# Tuning an antibody Fv against Csm2

The target is the CRISPR system Cms protein Csm2 from Methanobrevibacter: MSDINDVIGKINACGTLSEIPTKDFLDAETGYAHIVAKNSKKLNTTQLRKFFAALKKLEQKDTWDEIETEFYLLKPRMAVSVGRKNLPKPFYDVILAAMAKVDNVSDEEVIVKNFDIFVKFFEAIVAYHKYEEEVSKSQRRRY

The starting binder is an antibody Fv with these heavy-chain and light-chain variable domains: VH: QVQLVQSGAEVKKPGASVKVSCKAFGYTLTSEVTHWVRQAPGQGLEWVGWINTNSGKTNYAQKFQGRVTMTRDTSISTAYMELSRLRSDDTAVYYCARSGYVRRRLKIWGQGTMVTVSS VL: DIQMTQSPSSVSASVGDRVTIACRASESVDKYLNWYQQRPGKAPQLLIYAASNLYSGVPSRFSGSGSGTDFTLTINSLQPEDFATYYCQQGWDLPVTFGGGTKLEIK

Structure prediction before any mutation:
Amino acid sequence: MSDINDVIGKINACGTLSEIPTKDFLDAETGYAHIVAKNSKKLNTTQLRKFFAALKKLEQKDTWDEIETEFYLLKPRMAVSVGRKNLPKPFYDVILAAMAKVDNVSDEEVIVKNFDIFVKFFEAIVAYHKYEEEVSKSQRRRY
Amino acid sequence: QVQLVQSGAEVKKPGASVKVSCKAFGYTLTSEVTHWVRQAPGQGLEWVGWINTNSGKTNYAQKFQGRVTMTRDTSISTAYMELSRLRSDDTAVYYCARSGYVRRRLKIWGQGTMVTVSS
Amino acid sequence: DIQMTQSPSSVSASVGDRVTIACRASESVDKYLNWYQQRPGKAPQLLIYAASNLYSGVPSRFSGSGSGTDFTLTINSLQPEDFATYYCQQGWDLPVTFGGGTKLEIK
């Protein structure tokens, strides 16, 4: 719980998303993505994969104009899932914090590079979530 | 359905200029960049520069600064590359290609225009 | 300028073989690395973008991997139409730069 709030604090403190070092996002021990995955109780794998698939499709686009509407629609779509209790509020809050640091500048090159960093962050959360699921299954089988 | 069609082959003498056109079909040139890439016979690909077709802003490789001019006419969906003070080592196939401004992946290529510079 | 080094410069292989082509950037290009196929007498065609994503219509026997400075194109189970020259290209910084190419020839 407090670890997710610490991640939110770190994201809020940056100027824009590209200022955060890759190690801080992705490191297996101390990275934000693993912390979020480990501390997100009741994270629904089906919903997580659905949102990630939508983001991956936006990687096919070339300009911010092509990405922008679907990127902004992610917010209300996730809010619906939070309201239905299919997505934990703390996870939603982290994603909102990161999204706010994607387009908080005017330079399209920076915005699109920030978006690509955001997709990597989301991808890493998906990957570490799967890792944490598999570790839990393995421990249960012992008994 | 989306394609780039370039003007025909050119034979030029050293010191002359050449202007190659690149017309887009199936879309407009707005919101994207048009690259120019050349390939000398038997050689690899060499980036000449790009033009942002919406803004008209250009970026040229250092090697071509002062000799290349890239323009566009959005009303006919056409980009142009003009290379001046031609030398024999400018003999190449000149390709146009399009990409996004940041994610410079050249999705769509013209057929190429052979420019031969000989005395 | 970011220099792109491909290896090998040529490779001979048979239909059905697996071929791996390497590309190294002189400095990090993140995942802004693209691969192109050029058949004799034709314009290059995009195969792979962002290091690992197949472009539309590209067969699944093509795959890419890597990030930062070291990248790999792999072709599983070569087909006759795969004999061509392959180029990597970085789109991270200007000027755009290409690798020297790898010619894939029939053995």

Numbering runs sequentially along each chain, not by an antibody scheme. Nothing here is measured: the structures are predicted, and each effect on binding is inferred from how a model rates the interface.

The site spans two stretches of Csm2. One runs from helical L58, E59 and Q60 into a loop holding K61, D62 and T63. The other is a helix presenting E108, E109, V112, K113, D116, I117 and K120. Heavy-chain CDR-H3 reaches both stretches, while light-chain CDR-L1 and CDR-L3 meet the second. Each mutant is made from the baseline, the best design so far, and compared with it.

## Heavy-chain K107→N

Heavy-chain K107, in CDR-H3, rests against target D62 and forms a salt bridge with it. Changing it to asparagine is predicted to weaken binding greatly. The mutant cannot be placed reliably on the target, but a short, neutral amide probably lacks both the reach and the charge to pair with D62.

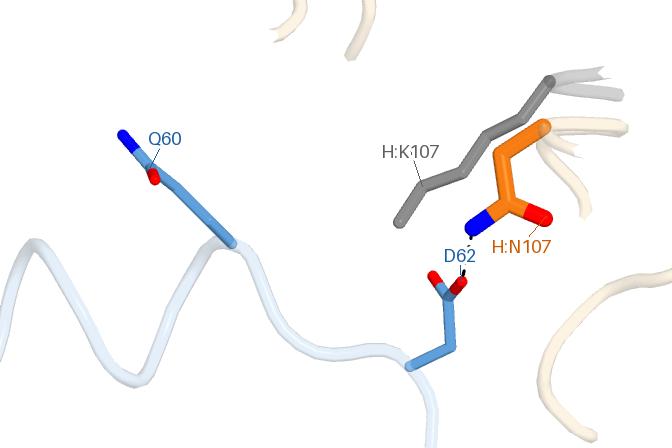
Heavy-chain K107→N, with the old side chain in gray, the new one in orange, and target Q60 and D62 in blue. Throughout, dashed lines are the polar contacts of just the one model drawn; the text follows the consensus of the predictions, so the two can differ.

## Heavy-chain R105→Y

In the same loop, heavy-chain R105 hydrogen-bonds to the backbone of target E59 and K61 and pairs with D62. The tyrosine mutant ranks far worse, and its binding geometry is uncertain. Arginine can donate hydrogen bonds to several backbone carbonyls at once, which a single hydroxyl is unlikely to match.

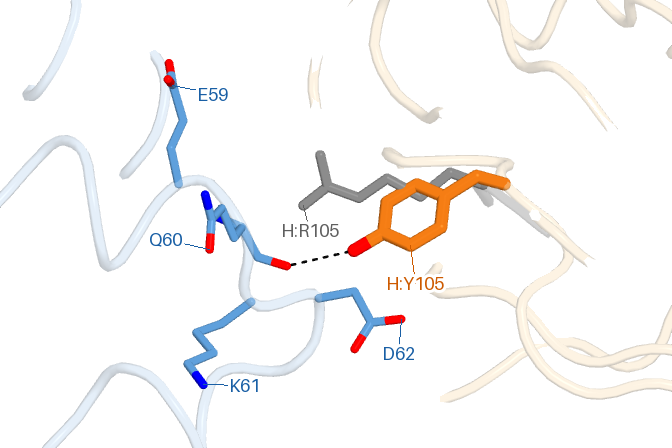
Heavy-chain R105→Y beside target E59, Q60, K61 and D62.

## Light-chain Y32→G

Light-chain Y32, in CDR-L1, lies against target K113 and hydrogen-bonds to D116. Glycine here is expected to hurt. No dependable model of the complex emerges, though removing the side chain presumably forfeits both contacts and may loosen the loop.

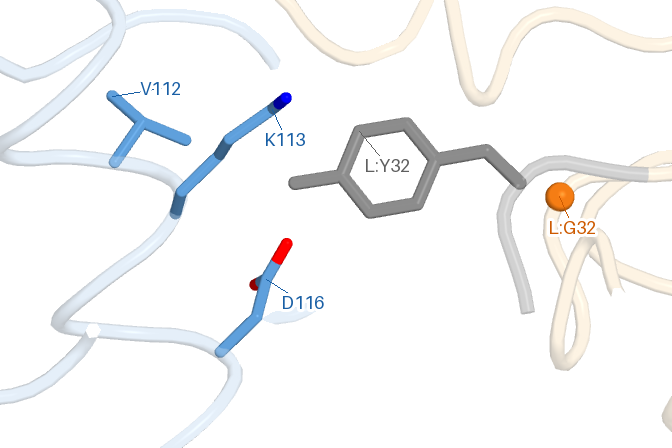
Light-chain Y32→G with target V112, K113 and D116.

## Heavy-chain R104→Q

Glutamine replaces heavy-chain R104, the CDR-H3 residue that forms a salt bridge with target E109. This mutant is far inferior by the score. Its contacts are unresolved, but since glutamine remains polar and fairly long, the missing positive charge is a likely cause.

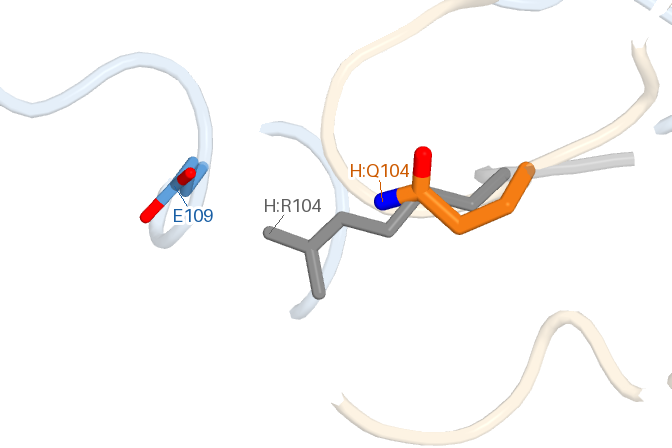
Heavy-chain R104→Q next to target E109.

## Light-chain W92→L

Light-chain W92, in CDR-L3, leans on target K113 and also hydrogen-bonds to it through the binder's backbone. Leucine is predicted to impair binding severely, leaving no trustworthy docking arrangement. It has the same backbone groups, which suggests that the broad indole ring matters, perhaps as a platform for the lysine's hydrocarbon stem.

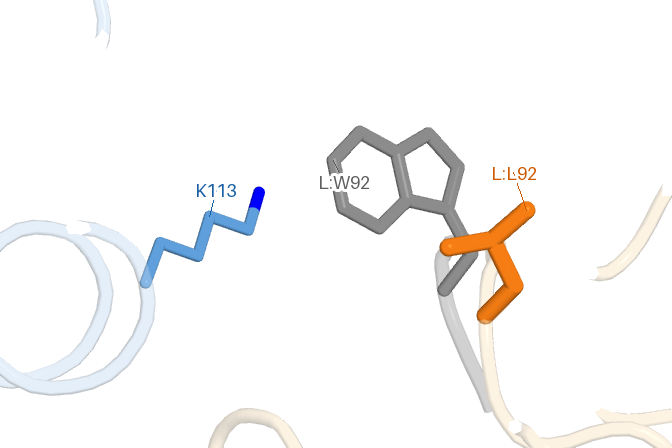
Light-chain W92→L beside target K113.

## Light-chain Y32→K

Lysine now replaces light-chain Y32, the partner of target K113 and D116. The mutant ranks worse, and its placement is unclear. Lysine could in principle pair with D116, but it gives up the ring and brings positive charge near K113, either of which may outweigh that benefit.

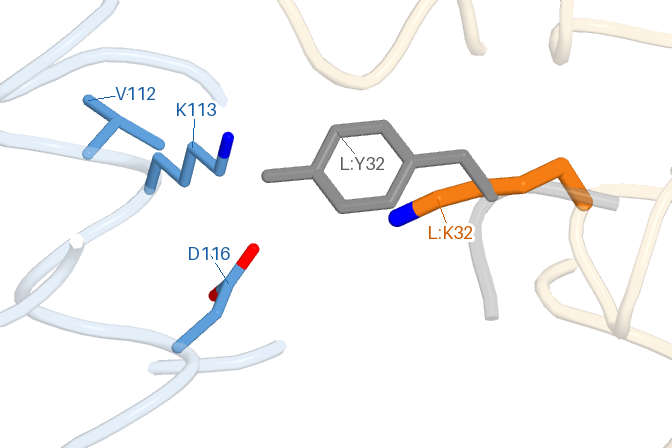
Light-chain Y32→K near target V112, K113 and D116.

## Heavy-chain K107→R

Arginine preserves the charge that heavy-chain K107 uses in its salt bridge with target D62. The mutation is predicted to weaken binding, and gives no reliable set of contacts. The penalty is smaller than with asparagine, so charge probably counts, while the bulkier guanidinium group may fit less well than lysine's amine.

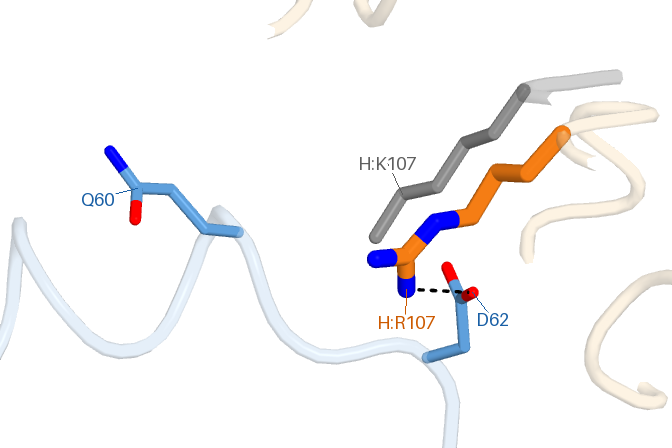
Heavy-chain K107→R with target Q60 and D62.

## Light-chain W92→Y

Tyrosine offers a different aromatic ring where light-chain W92 meets target K113. It is expected to hurt a great deal, and the Fv's position becomes uncertain. Together with leucine, this suggests that neither hydrophobicity nor aromaticity suffices without tryptophan's size and shape. The starting design is still the baseline.

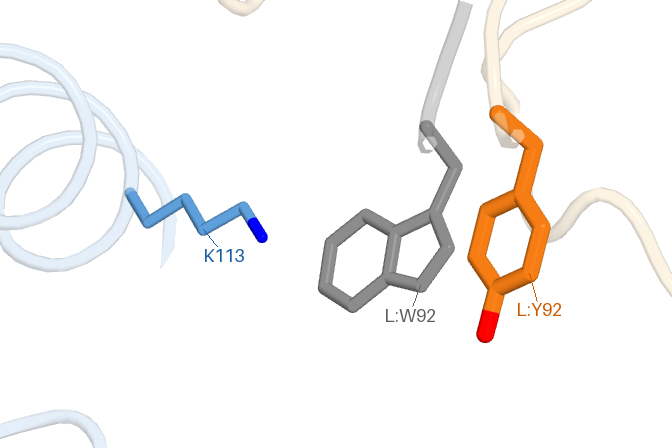
Light-chain W92→Y next to target K113.

## Light-chain K31→N

Light-chain K31, in CDR-L1, has no consistent contact with the target. Substituting asparagine is predicted to improve binding, and the mutant becomes the baseline.

The new residue only grazes target K120, and elsewhere heavy-chain R105 loses its salt bridge with D62, so the contacts do not readily explain the gain. One possibility is that removing a positive charge eases repulsion from K120.

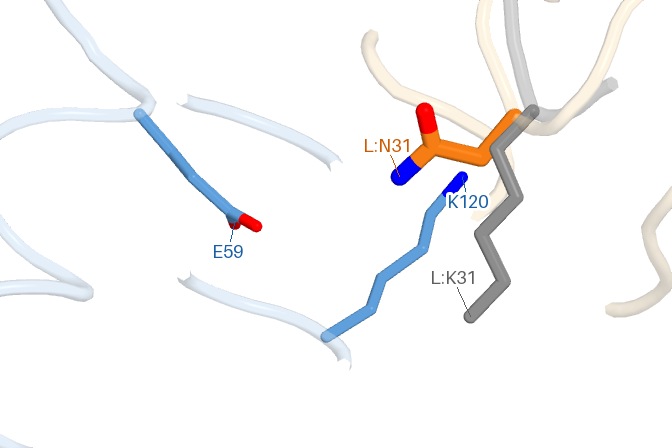
Light-chain K31→N with target E59 and K120.

## Heavy-chain R103→Y

In this baseline, heavy-chain R103 of CDR-H3 links both stretches of the site. It hydrogen-bonds to the backbone of target E59 and K61, rests against E59 and V112, and forms a salt bridge with D116. With tyrosine, the design ranks far worse. No credible pose results, probably because a rigid, neutral ring cannot satisfy backbone carbonyls and a carboxylate together.

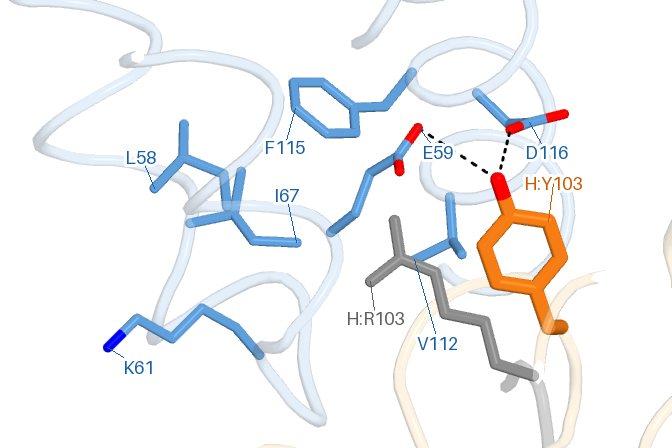
Heavy-chain R103→Y among target L58, E59, K61, I67, V112, F115 and D116.

## Heavy-chain G100→K

Lysine adds a long side chain at heavy-chain G100, a CDR-H3 residue that just brushes target D62. The mutant is superior by the score, so this mutation joins light-chain K31→N in the baseline.

The lysine lies along target D62 and T63. Heavy-chain R105 gains a hydrogen bond to the backbone of K61 and recovers its salt bridge with D62, while light-chain D93 pairs with target K113. Heavy-chain E32 no longer sits close to the like-charged D62. In exchange, heavy-chain R103 loses its packing against target E59, and heavy-chain K107 loses a hydrogen bond to the backbone of Q60. Added surface and positive charge beside an acidic residue plausibly help, although the new lysine forms no salt bridge itself.

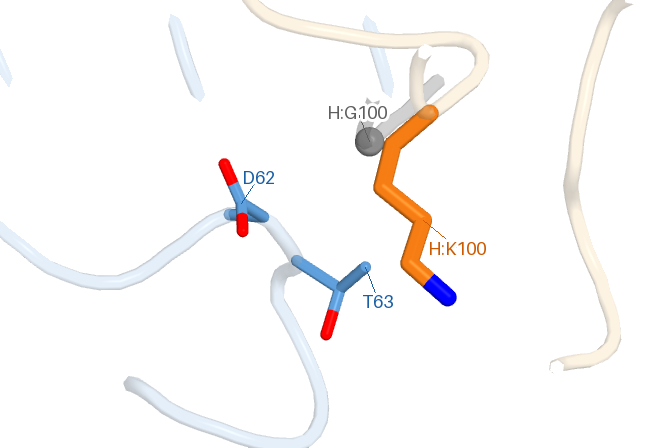
Heavy-chain G100→K beside target D62 and T63.

## Heavy-chain N52→L

Heavy-chain N52, in CDR-H2, makes no lasting contact with Csm2. Leucine leaves predicted binding essentially unchanged and is not carried forward. It finds no steady partner either, so this position probably lies too far from the target for the swap to matter.

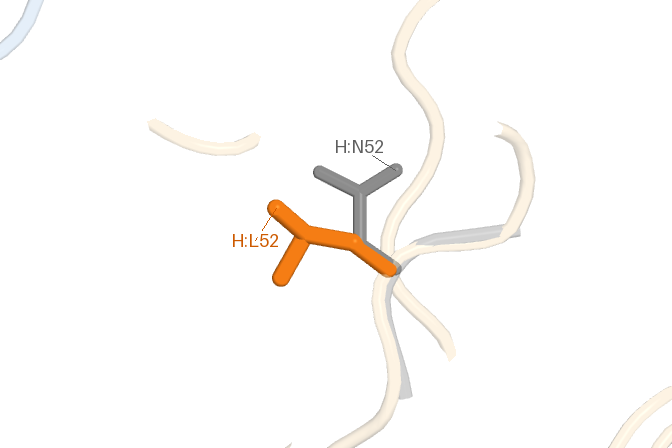
Heavy-chain N52→L, with no target residue close enough to be drawn.

## Light-chain Y32→I

In the current baseline, light-chain Y32 both touches and hydrogen-bonds to target D116. Isoleucine is predicted to weaken binding sharply, and the complex cannot be modelled with confidence. A branched hydrocarbon offers the aspartate no hydrogen bond. Glycine, lysine and isoleucine all fall short, suggesting that the position benefits from a ring and a hydroxyl together.

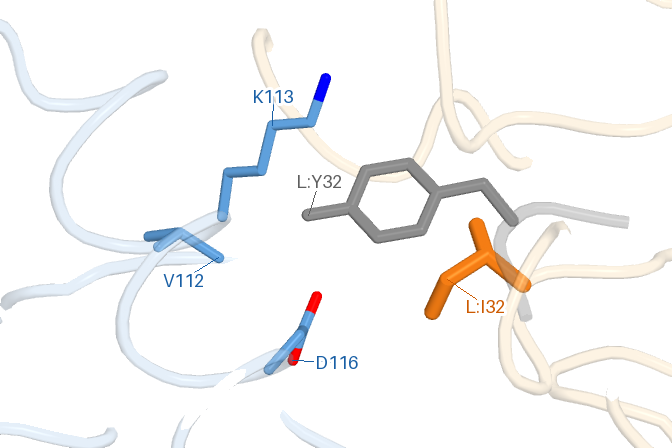
Light-chain Y32→I with target V112, K113 and D116.

## Light-chain D30→V

Light-chain D30, in CDR-L1, forms a salt bridge with target K120 in the starting design, but by now only skims D116, I117 and K120. Valine is predicted to strengthen binding, and it enters the baseline.

The valine sits against target D116, and light-chain W92 gains contact with I117. Removing a negative charge near D116 may relieve repulsion, while a compact nonpolar group may let the light-chain loops settle against the helix.

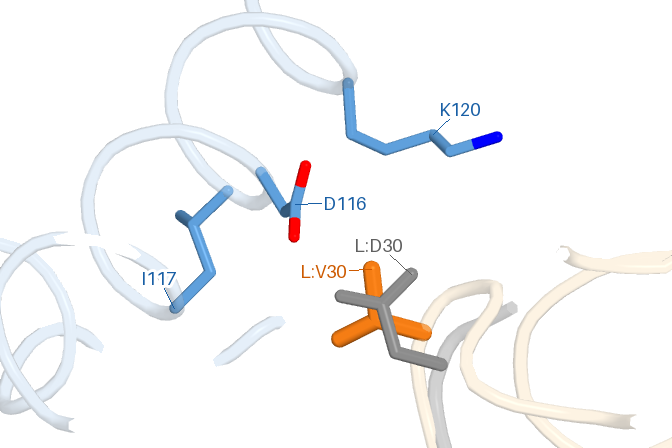
Light-chain D30→V near target D116, I117 and K120.

## Light-chain W92→L on the updated baseline

Leucine again replaces light-chain W92, which now contacts both target K113 and I117 and keeps its backbone hydrogen bond to K113. The mutant ranks worse, so tryptophan stays.

Leucine still touches K113, but the hydrogen bond and the I117 contact disappear, as does a hydrogen bond from light-chain N53 to target Q60. The smaller side chain seems unable to cover the same stretch of helix. The penalty is milder than before, perhaps because the rest of the interface now offers more support.

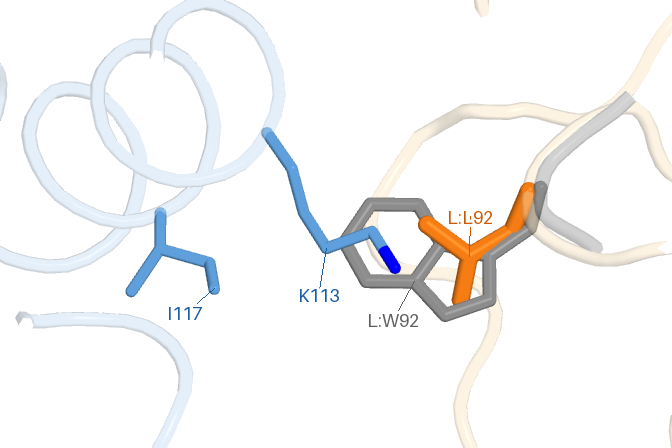
Light-chain W92→L with target K113 and I117.

## The resulting design

The best design carries heavy-chain G100→K and light-chain D30→V/K31→N: VH: QVQLVQSGAEVKKPGASVKVSCKAFGYTLTSEVTHWVRQAPGQGLEWVGWINTNSGKTNYAQKFQGRVTMTRDTSISTAYMELSRLRSDDTAVYYCARSKYVRRRLKIWGQGTMVTVSS VL: DIQMTQSPSSVSASVGDRVTIACRASESVVNYLNWYQQRPGKAPQLLIYAASNLYSGVPSRFSGSGSGTDFTLTINSLQPEDFATYYCQQGWDLPVTFGGGTKLEIK

It ranks far better than the starting Fv, and its interface is predicted with confidence. In this model, light-chain N31 hydrogen-bonds to target E59.

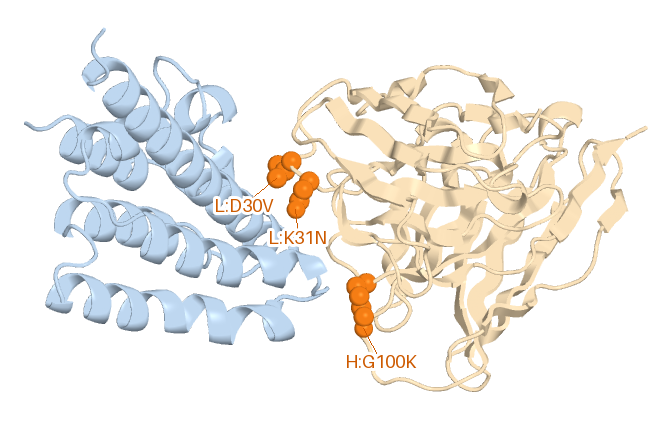
The whole final complex, with Csm2 in pale blue, the Fv in pale orange, and side chains that differ from the start as orange spheres.

## What Csm2 wants from a binder

The predictions favor a positively charged CDR-H3 with particular side chains in particular places. Heavy-chain R103 links the backbone of target L58 and K61 to D116, R104 pairs with target E109, and R105 grips the backbone of target E59 and K61 while pairing with D62. Lysines suit heavy-chain positions 100 and 107, both beside D62. Heavy-chain Y101 and V102 add packing around target E109, though neither is varied here.

On the light-chain side, the predictions favor Y32 for its ring and its hydrogen bond to target D116, and W92 for its broad contact with K113 and I117. Small neutral residues, valine and asparagine, are preferred to the original charges at light-chain positions 30 and 31.

The changes to avoid, by these predictions, are neutral replacements for the basic CDR-H3 residues and nonaromatic replacements for light-chain Y32 or W92. Even conservative swaps, such as heavy-chain K107→R and light-chain W92→Y, are expected to cost binding.